The starting design was an 88-residue helical minibinder set against a largely helical face of its target, a ribosomal protein eL8/eL30/eS12/Gadd45 domain-containing protein from a Clostridiaceae bacterium. All structures and binding outcomes here were computed, not measured.

Target sequence: MTRQRQINRKVSSPEKAEPEAVWRMLGLAARAGRVLIGVEGVAKAVRRHKAQLVILAADAAADTAQKAKRLCQQAGVPIRQFGTKNEIGHWTGHTARAIAAVLDDGFGRRLTTLIDQIIEPAGKDRQMNNDVNTTLGG

Starting binder: MSEEEELLERFRHIKLSRRAADKLIEILDELEERGMSPEESEEFVMRRIAADLRFRARRRGAGGESPEERFDEAIEALEREIEEILSQ

Predicted starting complex, target first:
Amino acid sequence: MTRQRQINRKVSSPEKAEPEAVWRMLGLAARAGRVLIGVEGVAKAVRRHKAQLVILAADAAADTAQKAKRLCQQAGVPIRQFGTKNEIGHWTGHTARAIAAVLDDGFGRRLTTLIDQIIEPAGKDRQMNNDVNTTLGG
Amino acid sequence: MSEEEELLERFRHIKLSRRAADKLIEILDELEERGMSPEESEEFVMRRIAADLRFRARRRGAGGESPEERFDEAIEALEREIEEILSQ
């Protein structure tokens, strides 16, 4: 019973998303009008249950990061720390921003999946058991 | 960097109309329902948008259309392409 994670999943167990895939998807969400940026707008979207994912820059100020994490935890909104303020601003069409909210469930799920594939290598035991650990990791 | 990636970088600030944005979201949903991962669906869509933008820039000299109109048209062309693929 070796490696029962099958390579035959047509979608393929995700190996590694490239960081650029996250940024391209965020940019697409922003072009679709499904992204808010900035602490005040994000907080409002979270409290009103419109935010489906919050992306927090890794270089955000500590107090901003702590407030965002607490707010999202209280509201049950997924939050991920990823990228820099400059990257978030660049891909959403603004100057540097510490925080963005994704307002669409589909974009939120897509971005969460992509980010997790980068910061959480897909199931270490499951990754090897997915038998795609080499092929997908390519 | 590919020519398509450079083109998309130049237009990274462009907003879609509400109608085009709704179509884009539906397209991504359809592709993923048919088995594409999020990375695959984004790559598929963006590659075709970029190709359409490149084609339009060559035909019209780019300076006559707004970037928003070009993106909206690219989404509409993609919608037609996807409907054809999914109807076979």
């Amino acid at each position: 019973m070796t490696r029962q994670r099958q390579i035959n999943r047509k979608v393929s167990s995700p190996e590694k998303a490239e960081p650029e895939a996250v940024w391209r998807m965020l940019g697409l969400a922003a072009r679709a009008g499904r992204v808010l940026i900035g602490v005040e707008g994000v907080a409002k979207a979270v409290r009103r249950h419109k935010a489906q994912l919050v992306i927090l820059a890794a270089d955000a100020a500590a107090d901003t990061a702590q407030k965002a994490k607490r707010l999202c935890q209280q509201a049950g909104v997924p939050i991920r720390q990823f990228g820099t303020k400059n990257e978030i601003g660049h891909w959403t069409g603004h100057t540097a921003r510490a925080i963005a909210a994704v307002l669409d469930d589909g974009f939120g799920r897509r971005l969460t999946t992509l980010i997790d594939q980068i910061i959480e290598p897909a199931g270490k035991d499951r990754q090897m058991n997915n038998d795609v650990n080499t092929t997908l990791g390519g | 960097m590919s020519e398509e990636e450079e083109l998309l970088e130049r237009f990274r600030h462009i907003k879609l109309s509400r109608r085009a944005a709704d179509k884009l979201i539906e397209i991504l949903d359809e592709l993923e329902e048919r088995g594409m991962s999020p990375e695959e669906s984004e790559e598929f869509v963006m590659r075709r948008i970029a190709a359409d933008l490149r084609f339009r820039a060559r035909r019209r000299g780019a300076g006559g259309e707004s970037p928003e109109e070009r993106f909206d048209e690219a989404i509409e062309a993609l919608e037609r392409e996807i409907e054809e693929i999914l109807s076979q």

The binder's first helix and following loop lay against target Arg31 and His90. Helix 2 covered target Leu28, Ala32 and Phe107, with salt bridges to target Arg34 and Arg110, while helix 3 reached target Arg24, Met25 and Leu114.

The first mutant carried L8M in helix 1, where binder Leu8 made a backbone hydrogen bond to target Arg31. Predicted binding moved upward, and the swap was kept. Met8 retained the bond and also packed against that arginine, suggesting that its longer, flexible side chain fitted the surface better.

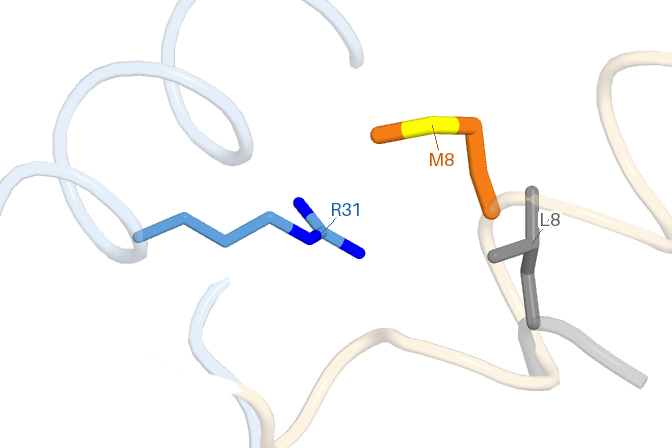
L8M beside target Arg31, with the old side chain gray, the new one orange and the target blue. Each close-up shows one of several predicted models, with close polar atoms joined by dashes; some don't hold up in repeat predictions, and the text doesn't count them.

The next mutant combined A21W, I25H and D29W in helix 2 with F71D in helix 4. The old residues contacted, respectively, target Ala32, Arg34 and Phe107 together, Arg110, and Arg31. It was classified as strongly affinity-reducing in the prediction, and no reliable bound arrangement emerged. Crowding, lost nonpolar packing or the missing salt bridge could each have contributed.

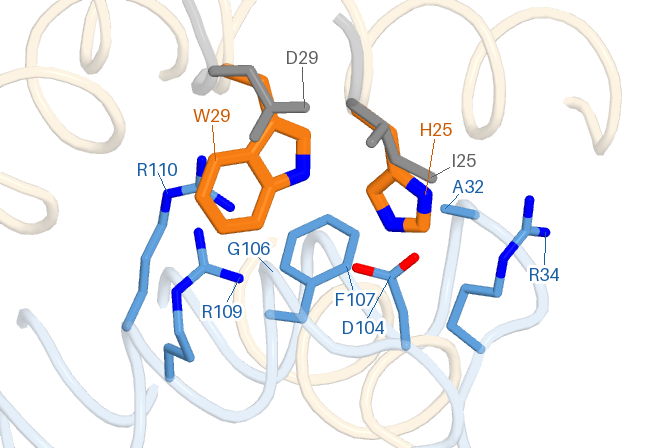
D29W and I25H laid onto the earlier pose, near target Arg34, Phe107 and Arg110.

D22Y replaced the helix 2 aspartate that formed a salt bridge with target Arg34. The change seemed to hurt modelled binding badly, and the binder could not be placed with confidence. A bulky, neutral tyrosine presumably could not stand in for the charge pair.

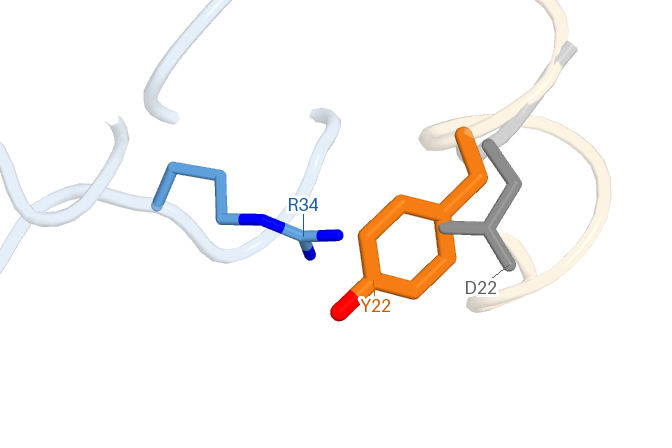
D22Y laid onto the earlier pose, beside target Arg34.

R12L, L16F, E43K and F44Y were tried together. In the binder's loop, Arg12 rested on target His90, and Leu16 packed against target Arg31 with a backbone-to-backbone hydrogen bond; Glu43 and Phe44 in helix 3 had no lasting target contact. Binding dropped sharply, per the model. The binder shifted, Leu12 met target His90 and Trp91, Phe16 reached target Leu28, and binder Glu9 lost its hydrogen bond to target His90. Lys43 approached target Arg24, a possible repulsion, though no single swap could be blamed.

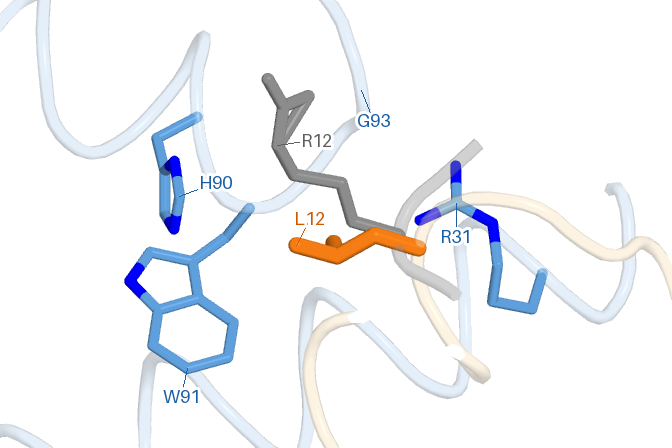
R12L among target Arg31, His90, Trp91 and Gly93.

Another mutant joined the reversion M8L to R12E, K15N and L24M. Binder Met8 had contacted target Arg31, Arg12 target His90, and Leu24 target Leu28, while Lys15 grazed target Ala30 and Arg31. The direction of computed binding was steeply downward, with no dependable placement. Removing two positive loop residues and the methionine's packing may have mattered, but the effects were inseparable.

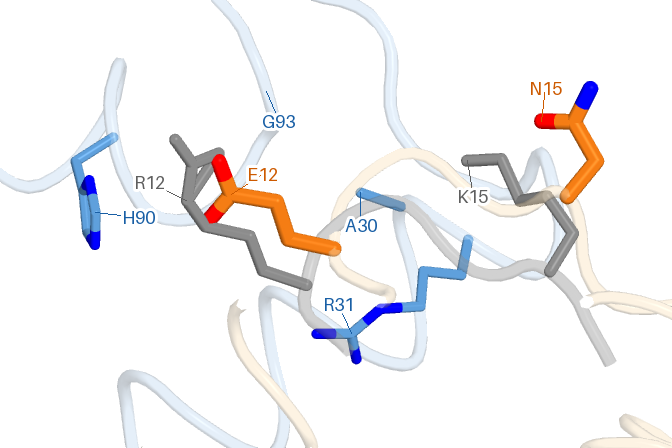
R12E and K15N with target Ala30, Arg31, His90 and Gly93.

R12G alone removed the loop side chain lying on target His90. This mutant was predicted to be strongly affinity-reducing. Gly12 only brushed target Arg31 and Thr92. Arginine's long side chain probably supplied useful packing, and glycine may also have loosened the loop.

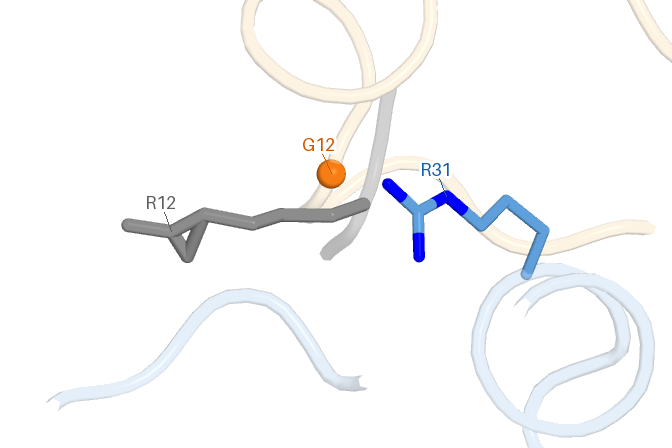
R12G near target Arg31, with the old binder laid onto the new pose.

A21T altered the helix 2 alanine that sat against target Ala32. The swap appeared to do great harm to predicted binding. Thr21 kept that contact, but the binder shifted, and its Leu28 lost packing on target Phe107 and a backbone hydrogen bond to target Arg110. The site likely had too little room for a branched side chain.

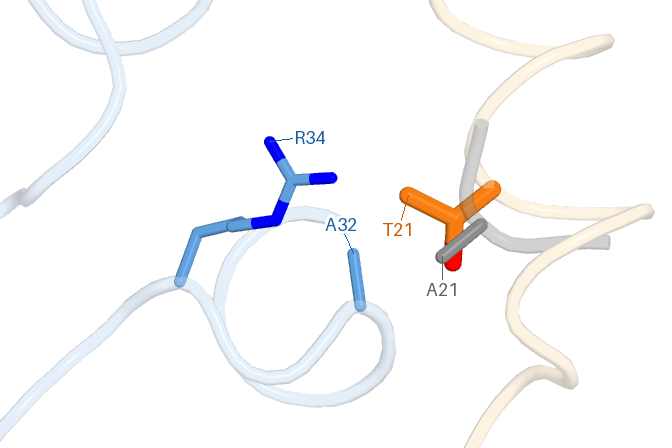
A21T beside target Ala32 and Arg34.

E5R, D22E, E39L and E42H came next. Binder Glu5 skimmed target Glu20 and Arg24, and Asp22 paired with target Arg34. In helix 3, Glu39 and Glu42 touched target Ala21, with Glu42 also meeting target Met25 and pairing with target Arg24. Modelled binding fell steeply. Arg5 gained a salt bridge to target Glu20, but Glu22 scarcely touched target Arg34, Leu39 made only glancing contacts, and His42 packed without a salt bridge. The lost charge pairs may have outweighed the gains.

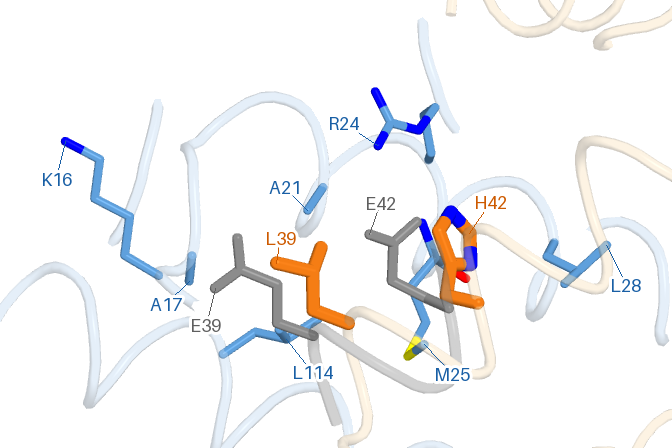
E42H and E39L near target Ala21, Arg24, Met25, Leu28 and Leu114.

K15Q changed the loop lysine that lightly touched target Ala30 and Arg31. Expected binding went up, and the best design so far now carried L8M and K15Q. Gln15 settled against target Gly33, although this contact did not persist in every later structure. A neutral amide plausibly suited this arginine-rich stretch better than another positive charge.

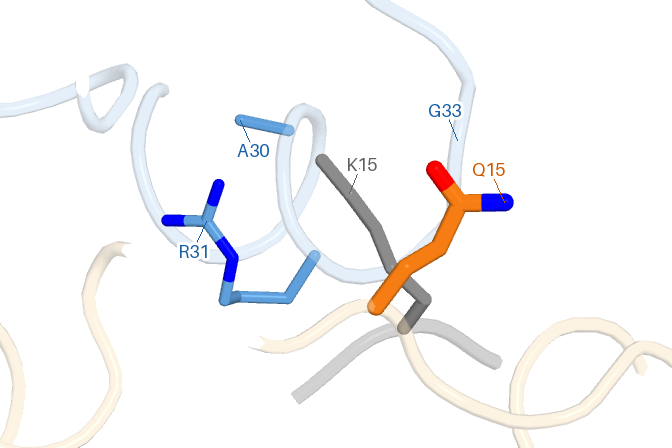
K15Q with target Ala30, Arg31 and Gly33.

P38V replaced the helix 3 proline resting on target Arg110, Thr113 and Leu114. The prediction classed it as strongly affinity-reducing. Val38 kept the same neighbours, but the binder moved and its Glu32 lost a salt bridge to target Arg109. Proline's rigidity may have helped hold this particular design in position.

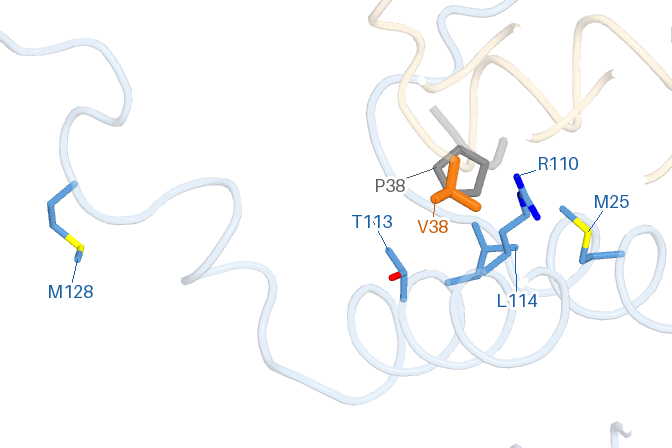
P38V among target Met25, Arg110, Thr113, Leu114 and Met128.

L16F, now alone, enlarged the loop leucine lying against target Arg31. It seemed to hurt computed binding severely. Phe16 preserved the backbone hydrogen bond and added target Ala32, but binder Leu24 and Val45 both lost contact with target Leu28. The ring probably made room for itself at the expense of neighbouring packing.

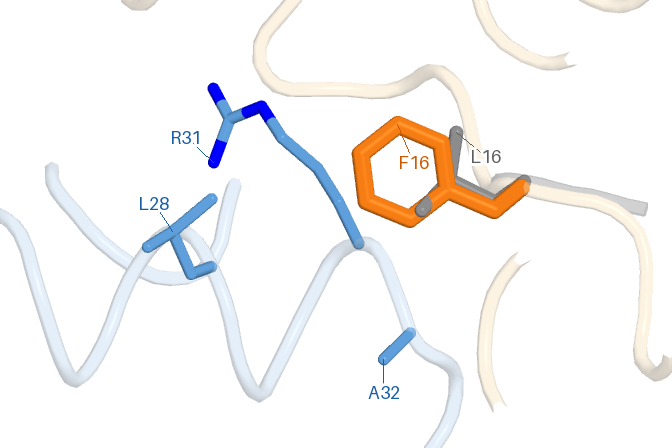
L16F beside target Leu28, Arg31 and Ala32.

F11Q was tried in helix 1, where binder Phe11 made only marginal contact with target Arg31. Binding dropped far, according to the model. Gln11 made a backbone hydrogen bond to that arginine, while binder Arg12 lost one. The contacts did not readily explain so large a loss; perhaps the ring supported the binder's own fold.

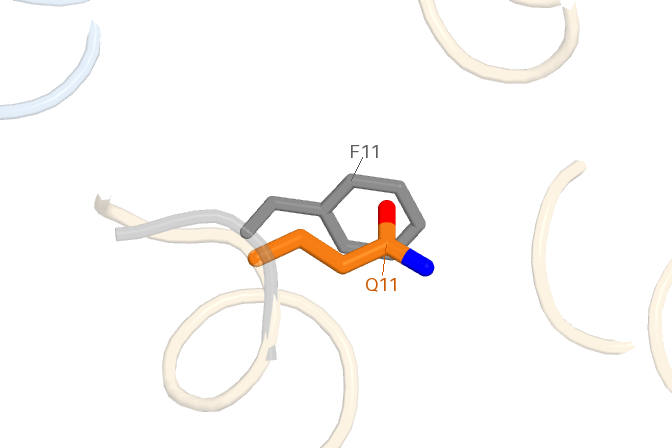
F11Q with the old binder laid onto the new pose and no target residue close enough to draw.

The next mutant combined E4I, E5D, L28F and E42L. Binder Glu4 and Glu5 had no stable target partner, binder Leu28 packed on target Phe107, and Glu42 lay over target Ala21, Arg24 and Met25, pairing with the arginine. Predicted binding moved upward, and all four swaps joined the best design so far.

Phe28 now spanned target Met25, Leu28, Phe107 and Arg110, while Leu42 kept the glutamate's packing without its salt bridge. Target Arg24 instead paired with binder Asp5, packed against Ile4 and hydrogen-bonded to Ser2. The group apparently covered the nonpolar patch more fully while giving the arginine a new charge partner, though no swap was tested alone.

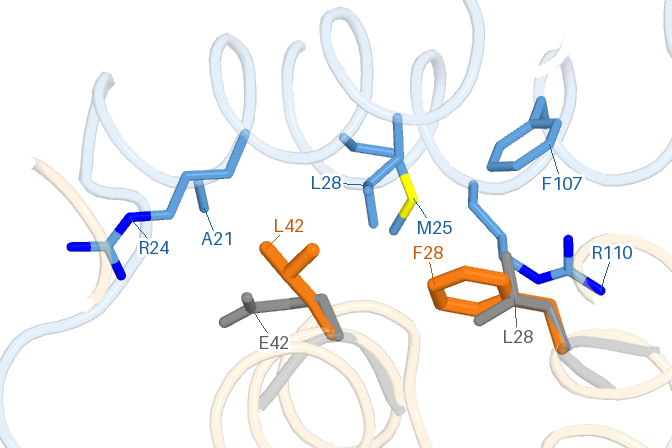
E42L and L28F near target Arg24, Met25, Leu28 and Phe107, with the old binder laid onto the new pose.

I4K, L24I, E84D and I85A followed. Binder Ile4 touched target Arg24, Leu24 touched target Leu28 and Phe107, and the two helix 4 residues had no regular target contact. The mutant was computed to be strongly affinity-reducing. Lys4 put a positive charge beside target Arg24, and although Ile24 kept its partners, binder Phe28 lost target Phe107. Repulsion and disturbed packing were both plausible causes.

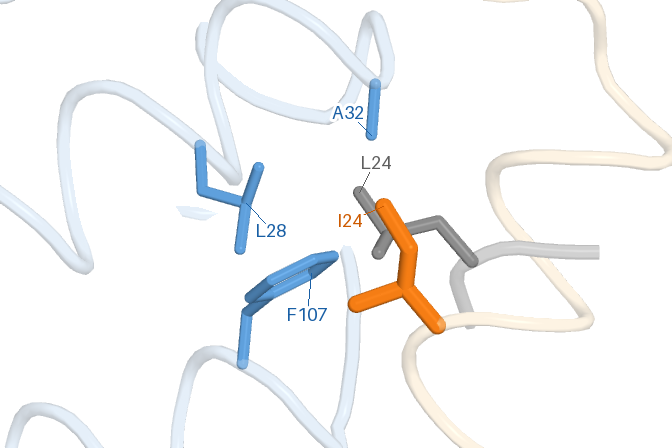
L24I with target Leu28, Ala32 and Phe107.

P38V was then made in the updated design, where the proline still contacted target Arg110, Thr113 and Leu114. This time it seemed to do essentially nothing to predicted binding and was not kept. Val38 retained those contacts. The four swaps adopted in between may have steadied the interface enough to tolerate valine, a reminder that a swap's effect depends on its background.

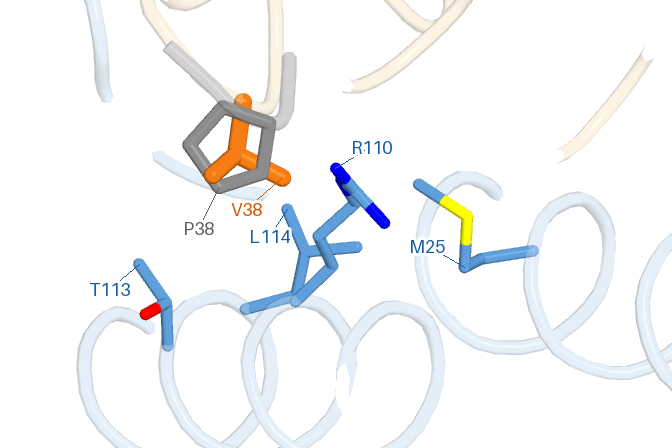
P38V beside target Met25, Arg110, Thr113 and Leu114.

P38N was tried at the same proline, with the same target neighbours. Binding held about steady, per the model, and proline stayed. Asn38 gave up packing on target Thr113 but hydrogen-bonded to the backbone of target Arg110, possibly an even trade.

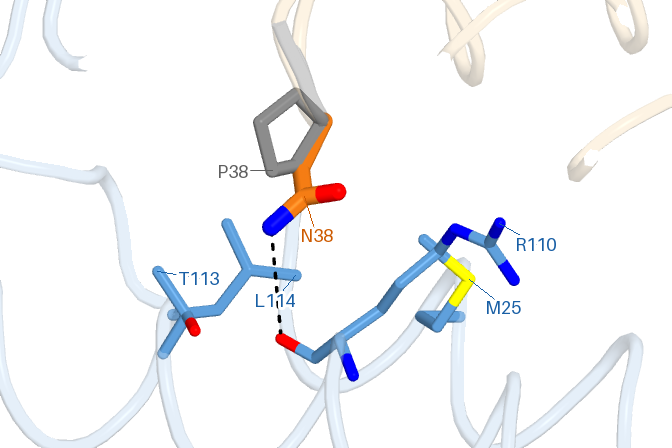
P38N near target Arg110, Thr113 and Leu114, with the old binder laid onto the new pose.

The best design overall carried E4I, E5D, L8M, K15Q, L28F and E42L. It was predicted to bind far better than the start, through a confidently modelled interface.

Final binder: MSEIDELMERFRHIQLSRRAADKLIEIFDELEERGMSPEESLEFVMRRIAADLRFRARRRGAGGESPEERFDEAIEALEREIEEILSQ

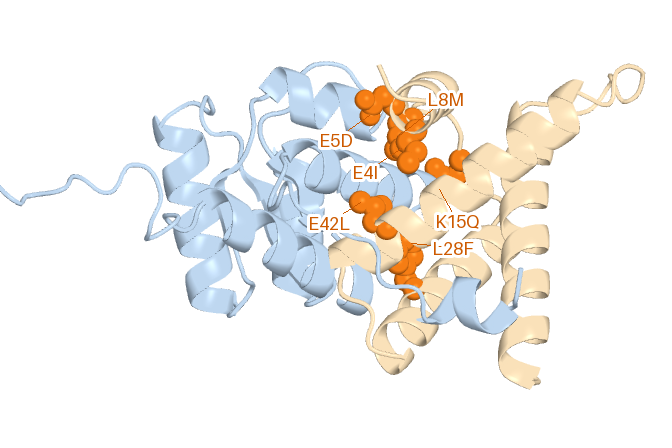
The final complex, with the target pale blue, the binder pale orange and the changed side chains as orange spheres.

The predictions favored a nonpolar centre edged with acidic residues. Binder Leu24, Ile25, Phe28, Leu42 and Met46 together covered target Met25, Leu28 and Phe107. Around them, binder Asp5 paired with target Arg24, Asp22 with target Arg34, Asp29 with target Arg110, and Glu32 with target Arg109 and Arg110. In the binder's first helix and loop, the preferred residues were a flexible Met8, an aromatic Phe11, a long Arg12 against target His90, a neutral Gln15 and a medium-sized Leu16 against target Arg31.

The predictions argued against enlarging binder Ala21 or Leu16, replacing Asp22, Arg12 or Phe11, and, less certainly, placing lysines near target Arg24. Binder position 38 accepted valine or asparagine in the best design, but proline was the safer choice across backgrounds.